User: Which surface of this YadA-like family protein from Pasteurella atlantica does my 86-residue minibinder cover?

Target: MAAGEISKTSTDAINGSQLHSTNAEVAKISQKLGDLKGTMSAGIAGAYAAAALAQPHDPGASSVGVGVGNFRGESALSIGVSTISDNGRWILKGLVTHDTQSHTGAAASVNYQW

Starting binder: SSDDDSGFDDDDLRFFKKMKKFKKEARKIVKESIKEWKRANNDDDDDDDDDDDDEIEEEIEEAAEAFLKQMDVIYNAALAILEAAS

Structure prediction before any mutation:
């Protein structure tokens, strides 16, 4: 059976190969949704890992910290570093996350206090 | 008279030097930490070949580069904060 026209105004019949093509695209979209869920869950695990990092308080101090997070079966590691100026007014932070999907996040901040 | 917050002083200059040195040391810590994480997750040292080592090294370098980019952005932000405070 020849292919029917696919349009919003068509009244043609469609054949099995046309329906199969649509079903294959739906299956691709379903797979991509599953992949996205995994990627987002791993990213959230990274945010938990970053949020777990502590902040030092002493002027002139430097620190390194490690955090871990887990969310919906995905895990992540964070490594945070921080340093405080000798007068205590500048605080620098940097961090990176690496998750079980092998994606990397990074963040940094600087504070000036008076 | 605006004398409390004017200009760079010696502590500010030392902190900018400290930031550069700290960035280099922190990069090493980041790379070592990811490497240990990857080793712990592999859990086995006798059945993998060299292909995994090259891929792991590339991931570690990507993480270090992302870290350095954020540190550079923050360095420029620190300059802007200091300028606004002067």
């Amino acid at each position: 059976m020849a292919a029917g026209e696919i349009s919003k105004t068509s009244t043609d019949a469609i054949n099995g190969s046309q329906l199969h093509s649509t079903n294959a695209e739906v299956a691709k979209i379903s797979q991509k949704l599953g992949d996205l869920k995994g990627t987002m869950s791993a990213g959230i695990a990274g945010a938990y890992a970053a949020a777990a990092l502590a902040q030092p308080h002493d002027p002139g101090a430097s620190s390194v910290g490690v955090g871990v997070g887990n969310f919906r079966g995905e895990s992540a590691l964070s490594i945070g570093v921080s340093t405080i100026s000798d007068n205590g007014r500048w605080i620098l932070k940097g961090l990176v996350t690496h998750d079980t999907q092998s994606h990397t996040g990074a963040a940094a901040s600087v504070n000036y206090q008076w | 008279s605006s004398d409390d917050d004017s200009g760079f002083d010696d502590d500010d200059l030392r902190f900018f030097k400290k930031m550069k040195k700290f960035k280099k040391e922190a990069r090493k810590i980041v790379k070592e930490s990811i490497k240990e994480w990857k080793r712990a997750n592999n859990d086995d040292d006798d059945d993998d070949d060299d292909d995994d080592d090259d891929e792991i090294e590339e991931e570690i370098e990507e993480a270090a580069e992302a870290f350095l980019k954020q540190m550079d952005v923050i360095y420029n932000a620190a300059l802007a904060i200091l300028e606004a405070a002067s």

Expert: Its two helices lie across a sheet of target strands. The middle is largely hydrophobic, including I79, V81, L92 and V96, with polar H98 and S102 at one end and a loop carrying D86 and N87 at the other. All structures and binding effects here are computed estimates, with no experimental test behind them.

User: Taking that binder as the current lead, what does F67->M do?

Expert: F67, in helix 2, rests against target V81 and G94. Predicted binding is reduced. The candidate has no reliable placement, but a flat ring may cover the space over glycine better than flexible methionine does.

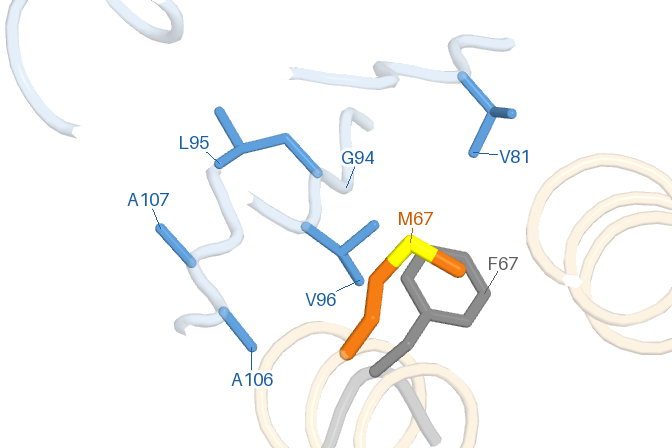
F67->M is shown near target V81 and G94, with the old side chain gray, the new one orange and target residues blue. These views use one predicted model apiece and draw its polar contacts as dashes; some don't hold up in repeat predictions, and the text doesn't count them.

User: What about K38->Y with A66->H?

Expert: K38, in helix 1, hydrogen-bonds to target H98 and S102, while A66, in helix 2, grazes target T104 and A106. By the model, this candidate is far less likely to bind. Its contacts are uncertain; lost hydrogen bonds or crowding by either ring could be responsible.

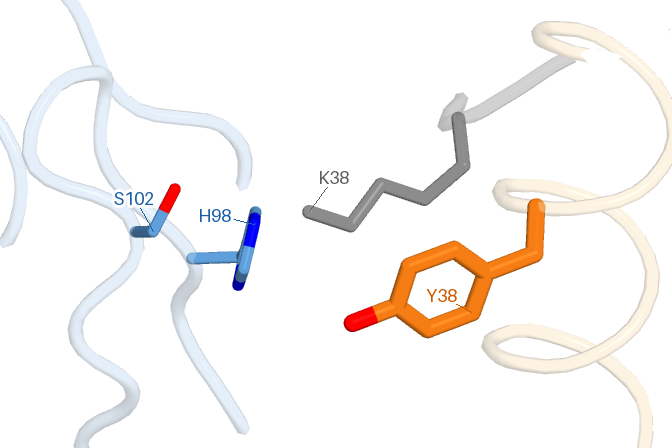
K38->Y is shown beside target H98 and S102.

User: And A63->S with Q70->L?

Expert: Both sit in helix 2, A63 against target T104 and Q70 against target A106 and A107. Predicted binding is greatly reduced. No dependable arrangement emerges, so the effect of adding a hydroxyl cannot be separated from that of removing an amide.

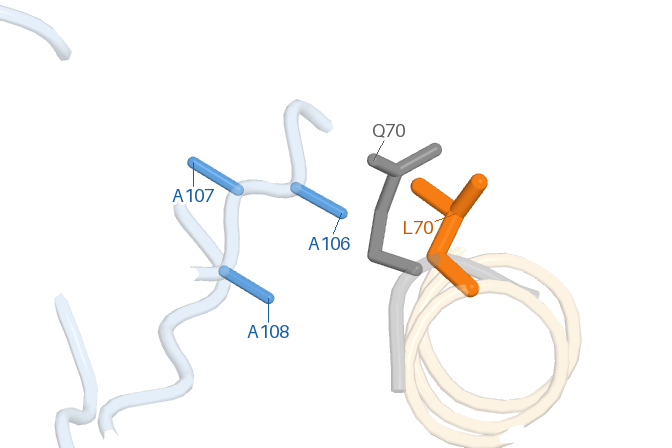
Q70->L is overlaid on the current lead's pose near target A106 and A107.

User: What if A63->F is the only substitution?

Expert: That replaces the methyl group touching target T104 with an aromatic side chain. The candidate is less likely to bind, by the model. Its position is unresolved, though limited room is a plausible cause.

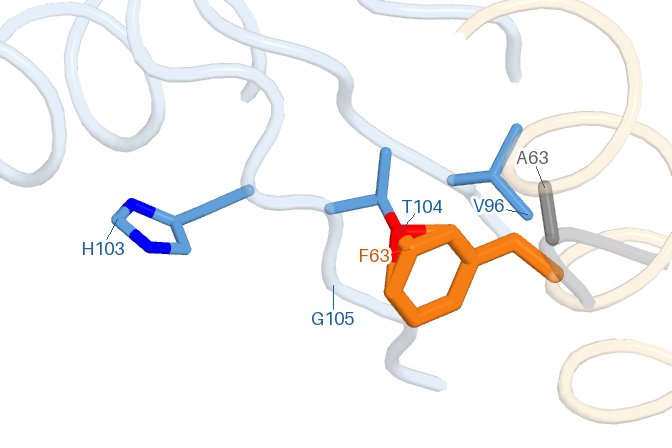
A63->F appears with target V96 and T104.

User: How do I29->A and K38->L fare together?

Expert: In helix 1, I29 touches target V64, and K38 hydrogen-bonds to target H98 and S102. The pair reduces predicted binding. A29 makes no lasting contact, while L38 leans on target H98 without hydrogen bonds. Either loss might matter.

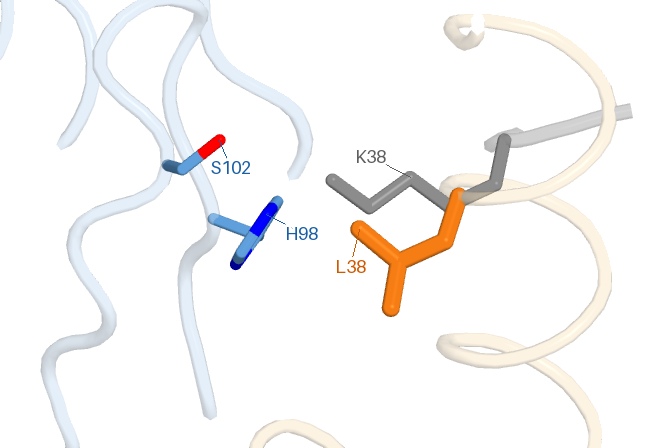
K38->L is drawn next to target H98 and S102.

User: What happens with I34->Y and I81->V?

Expert: I34, in helix 1, contacts target I79 and H98; I81, in helix 2, brushes target W90. Predicted binding is reduced. Y34 keeps both partners, but binder V81 has no stable contact. Elsewhere, binder K18 loses its hydrogen bonds to target T83 and the backbone of G60 and I84, suggesting that the pair shifts how the binder sits.

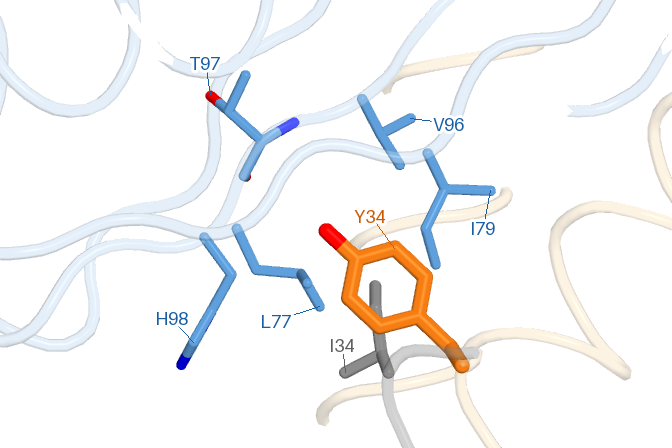
I34->Y is shown among target L77, I79 and H98.

User: What about A63->E plus A78->Q?

Expert: These helix 2 alanines meet target T104 and V110, respectively. The model makes binding much less likely. It cannot place the binder with confidence; perhaps longer polar side chains fit poorly at one or both sites.

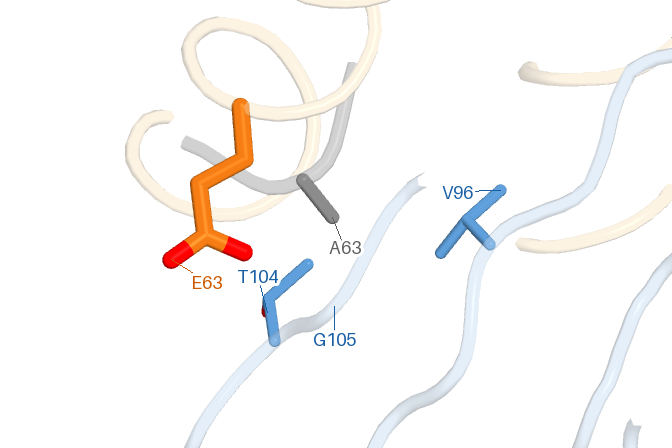
A63->E is superimposed on the current lead's pose near target V96 and T104.

User: And A63->H alone?

Expert: Here an imidazole ring goes where alanine meets target T104. Predicted binding is sharply reduced, and the new contacts are unclear. Position 63 seems to suit something both small and nonpolar, although only the phenylalanine and histidine candidates isolate it.

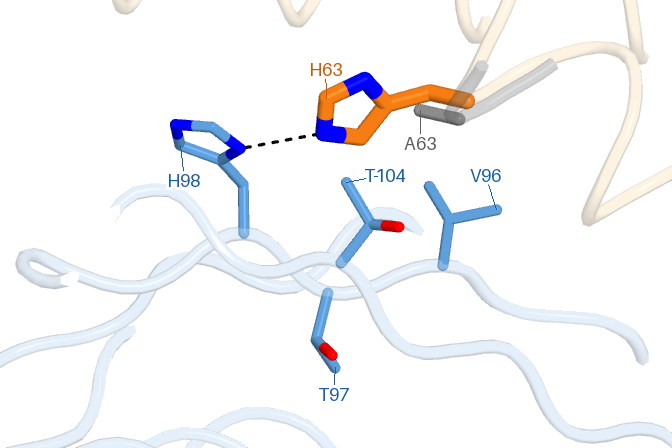
A63->H appears beside target V96, H98 and T104.

User: What do A26->Y and L82->H do?

Expert: A26, in helix 1, sits against target V81, whereas L82, in helix 2, has no consistent partner. This candidate is far less likely to bind, by the model, and lacks a trustworthy placement. Tyrosine might crowd the sheet, but histidine could also contribute.

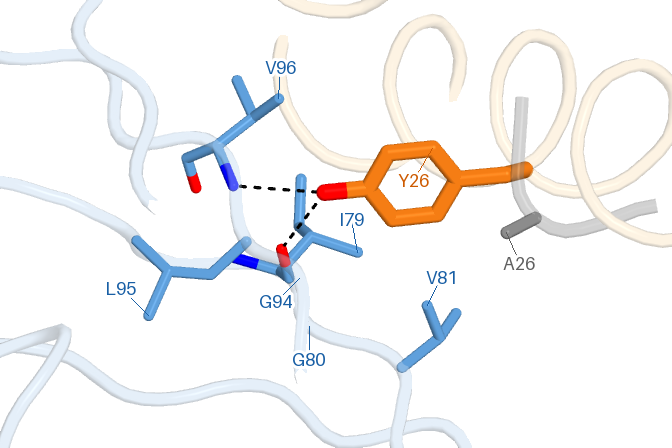
A26->Y is shown with target I79, V81 and V96.

User: How about S33->Y with W37->M?

Expert: A turn apart in helix 1, S33 touches target I79 and W37 covers target A76 and L77. Predicted binding is reduced. With the pose uncertain, extra bulk at 33 and lost aromatic surface at 37 are both possible explanations.

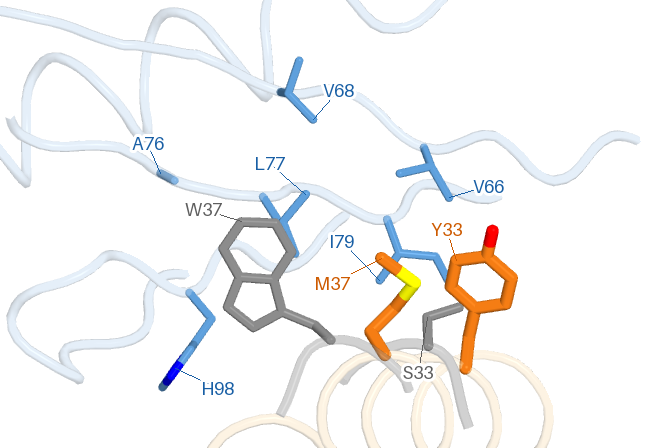
S33->Y and W37->M are drawn near target A76, L77 and I79.

User: What does V30->I do?

Expert: V30, in helix 1, rests on target V96. Predicted binding is improved, making this candidate the current lead. I30 retains that contact and also reaches target I79. Its extra carbon probably fills a hydrophobic gap, outweighing the loss of binder E59's hydrogen bond to target S102.

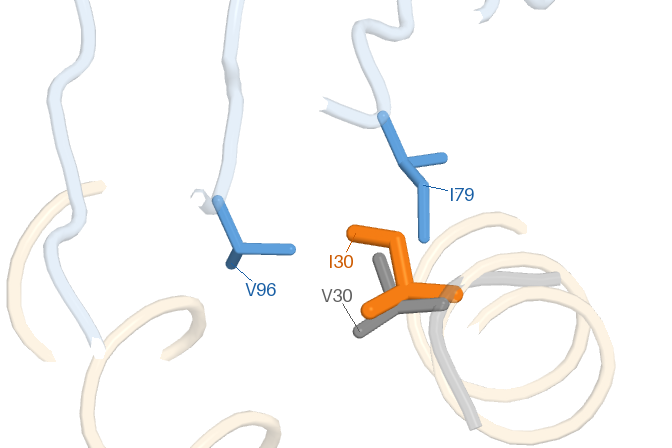
V30->I is shown with target I79 and V96.

User: On that background, what about I34->L and A85->L?

Expert: I34 now contacts target I79, while A85, at the end of helix 2, has no regular partner. The model rates this candidate more likely to bind, so both substitutions join I30 in the current lead. L34 stays against target I79, and L85 reaches target Y112. That added hydrophobic contact may help, though neither substitution is assessed alone.

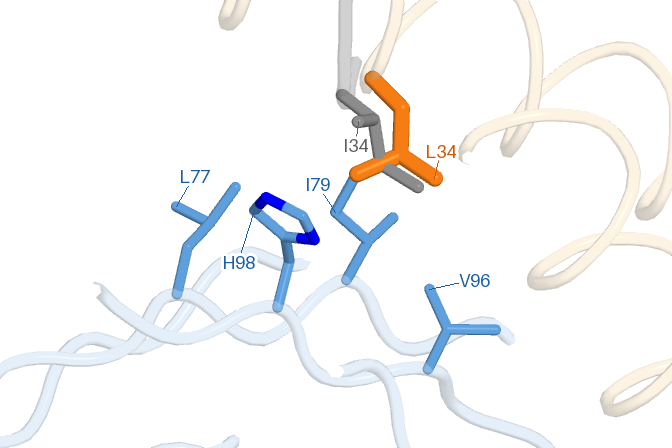
I34->L appears among target L77, I79, V96 and H98.

User: And E32->R with D43->A?

Expert: Neither helix 1 residue consistently touches the target. Predicted binding is essentially unchanged, and the current lead stays. The replacements make no lasting contact either, which probably explains why the charge changes matter little.

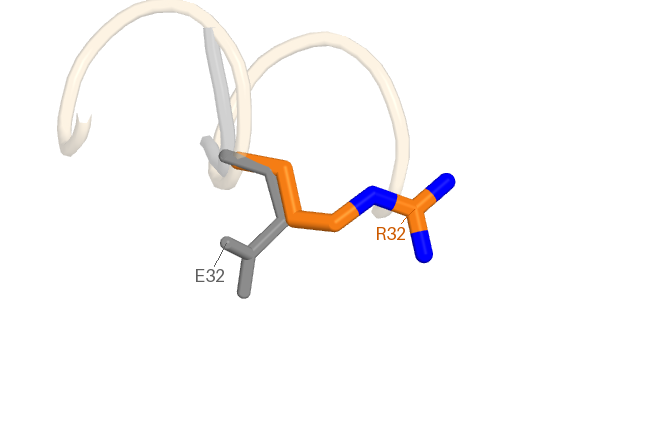
E32->R is shown with no target residue close enough to draw.

User: What comes of E59->K and A77->Q?

Expert: In helix 2, E59 only skims target H98, S102 and T104, and A77 has no persistent contact. Predicted binding is greatly reduced. K59 gains a hydrogen bond to the backbone of target S102, and Q77 remains without a partner, so the contacts do not explain the result.

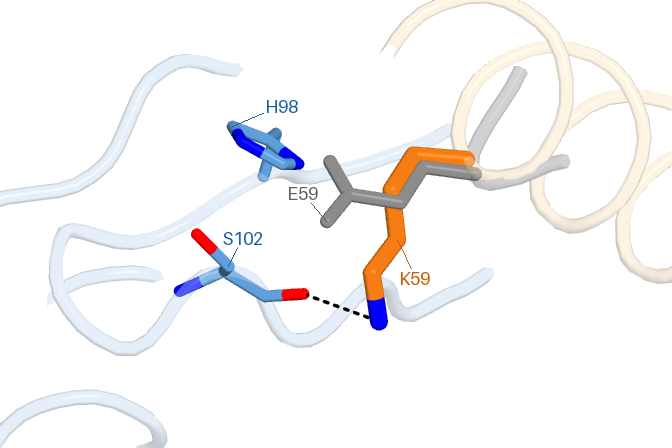
E59->K is drawn beside target H98 and S102.

User: What about K38->L by itself?

Expert: In the current lead, K38 lies against target H98 and hydrogen-bonds to it. Predicted binding is about the same, and lysine is retained. L38 still touches target H98, which gains contact with binder L34 and loses it with binder W37. The hydrogen bond therefore looks dispensable. This points toward I29->A as the cost in the earlier pair, although the backgrounds differ.

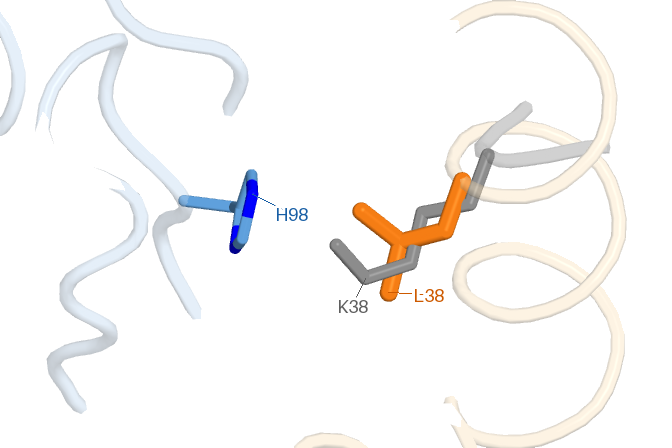
K38->L is shown next to target H98.

User: And D11->E with I29->A?

Expert: In helix 1, D11 touches target N87 near the similarly charged target D86, and I29 meets target V64. By the model, binding becomes far less likely. E11 keeps the N87 contact, but A29 loses its partner and binder F15 loses contact with target I84. Both candidates containing I29->A fare worse, suggesting that isoleucine's reach matters, though neither isolates it.

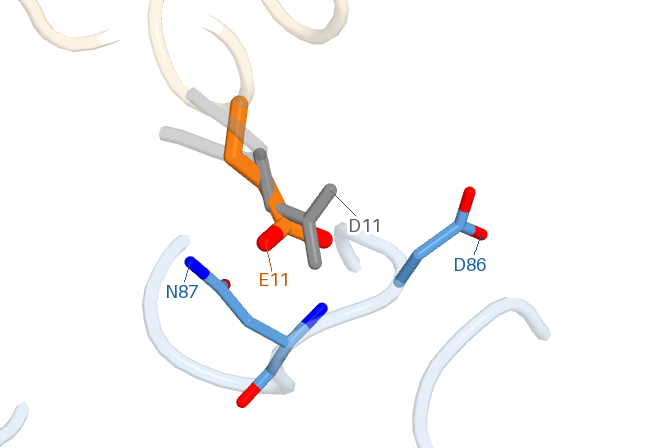
D11->E appears beside target D86 and N87.

User: Which design comes out best overall?

Expert: The current lead, carrying V30->I, I34->L and A85->L: SSDDDSGFDDDDLRFFKKMKKFKKEARKIIKESLKEWKRANNDDDDDDDDDDDDEIEEEIEEAAEAFLKQMDVIYNAALAILEALS

Its predicted binding is greatly improved over the start, with moderate confidence in the modeled interface.

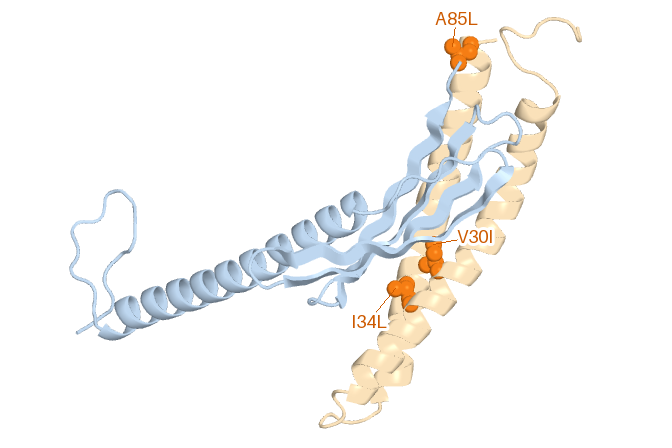
The whole final complex shows the target in pale blue and the binder in pale orange, with the side chains from V30->I, I34->L and A85->L as orange spheres.

User: What does this target want from a binder?

Expert: The predictions favor closely fitted hydrophobic coverage of the sheet. Binder F15, M19, F22 and M71 gather around target L92, F67 covers target V81 and G94, and I74 and A78 meet target V110. At the edge, binder D12 forms a salt bridge with target R89, and binder K18 hydrogen-bonds to the target backbone. Of these, only F67 is varied alone, and its ring is preferred to methionine.

They also favor branched hydrophobic side chains on the binder: isoleucine at 30, probably isoleucine at 29, and leucines at 34 and 85 as a pair. Position 63 does best as alanine, while 38 accepts lysine or leucine against target H98.

The clearest thing to avoid is a ring at binder position 63. Paired substitutions argue more tentatively against tyrosine at 26, 33, 34 or 38, and against shortening I29. Modest extensions toward nearby hydrophobic surface are favored over large additions where the helices already meet the sheet.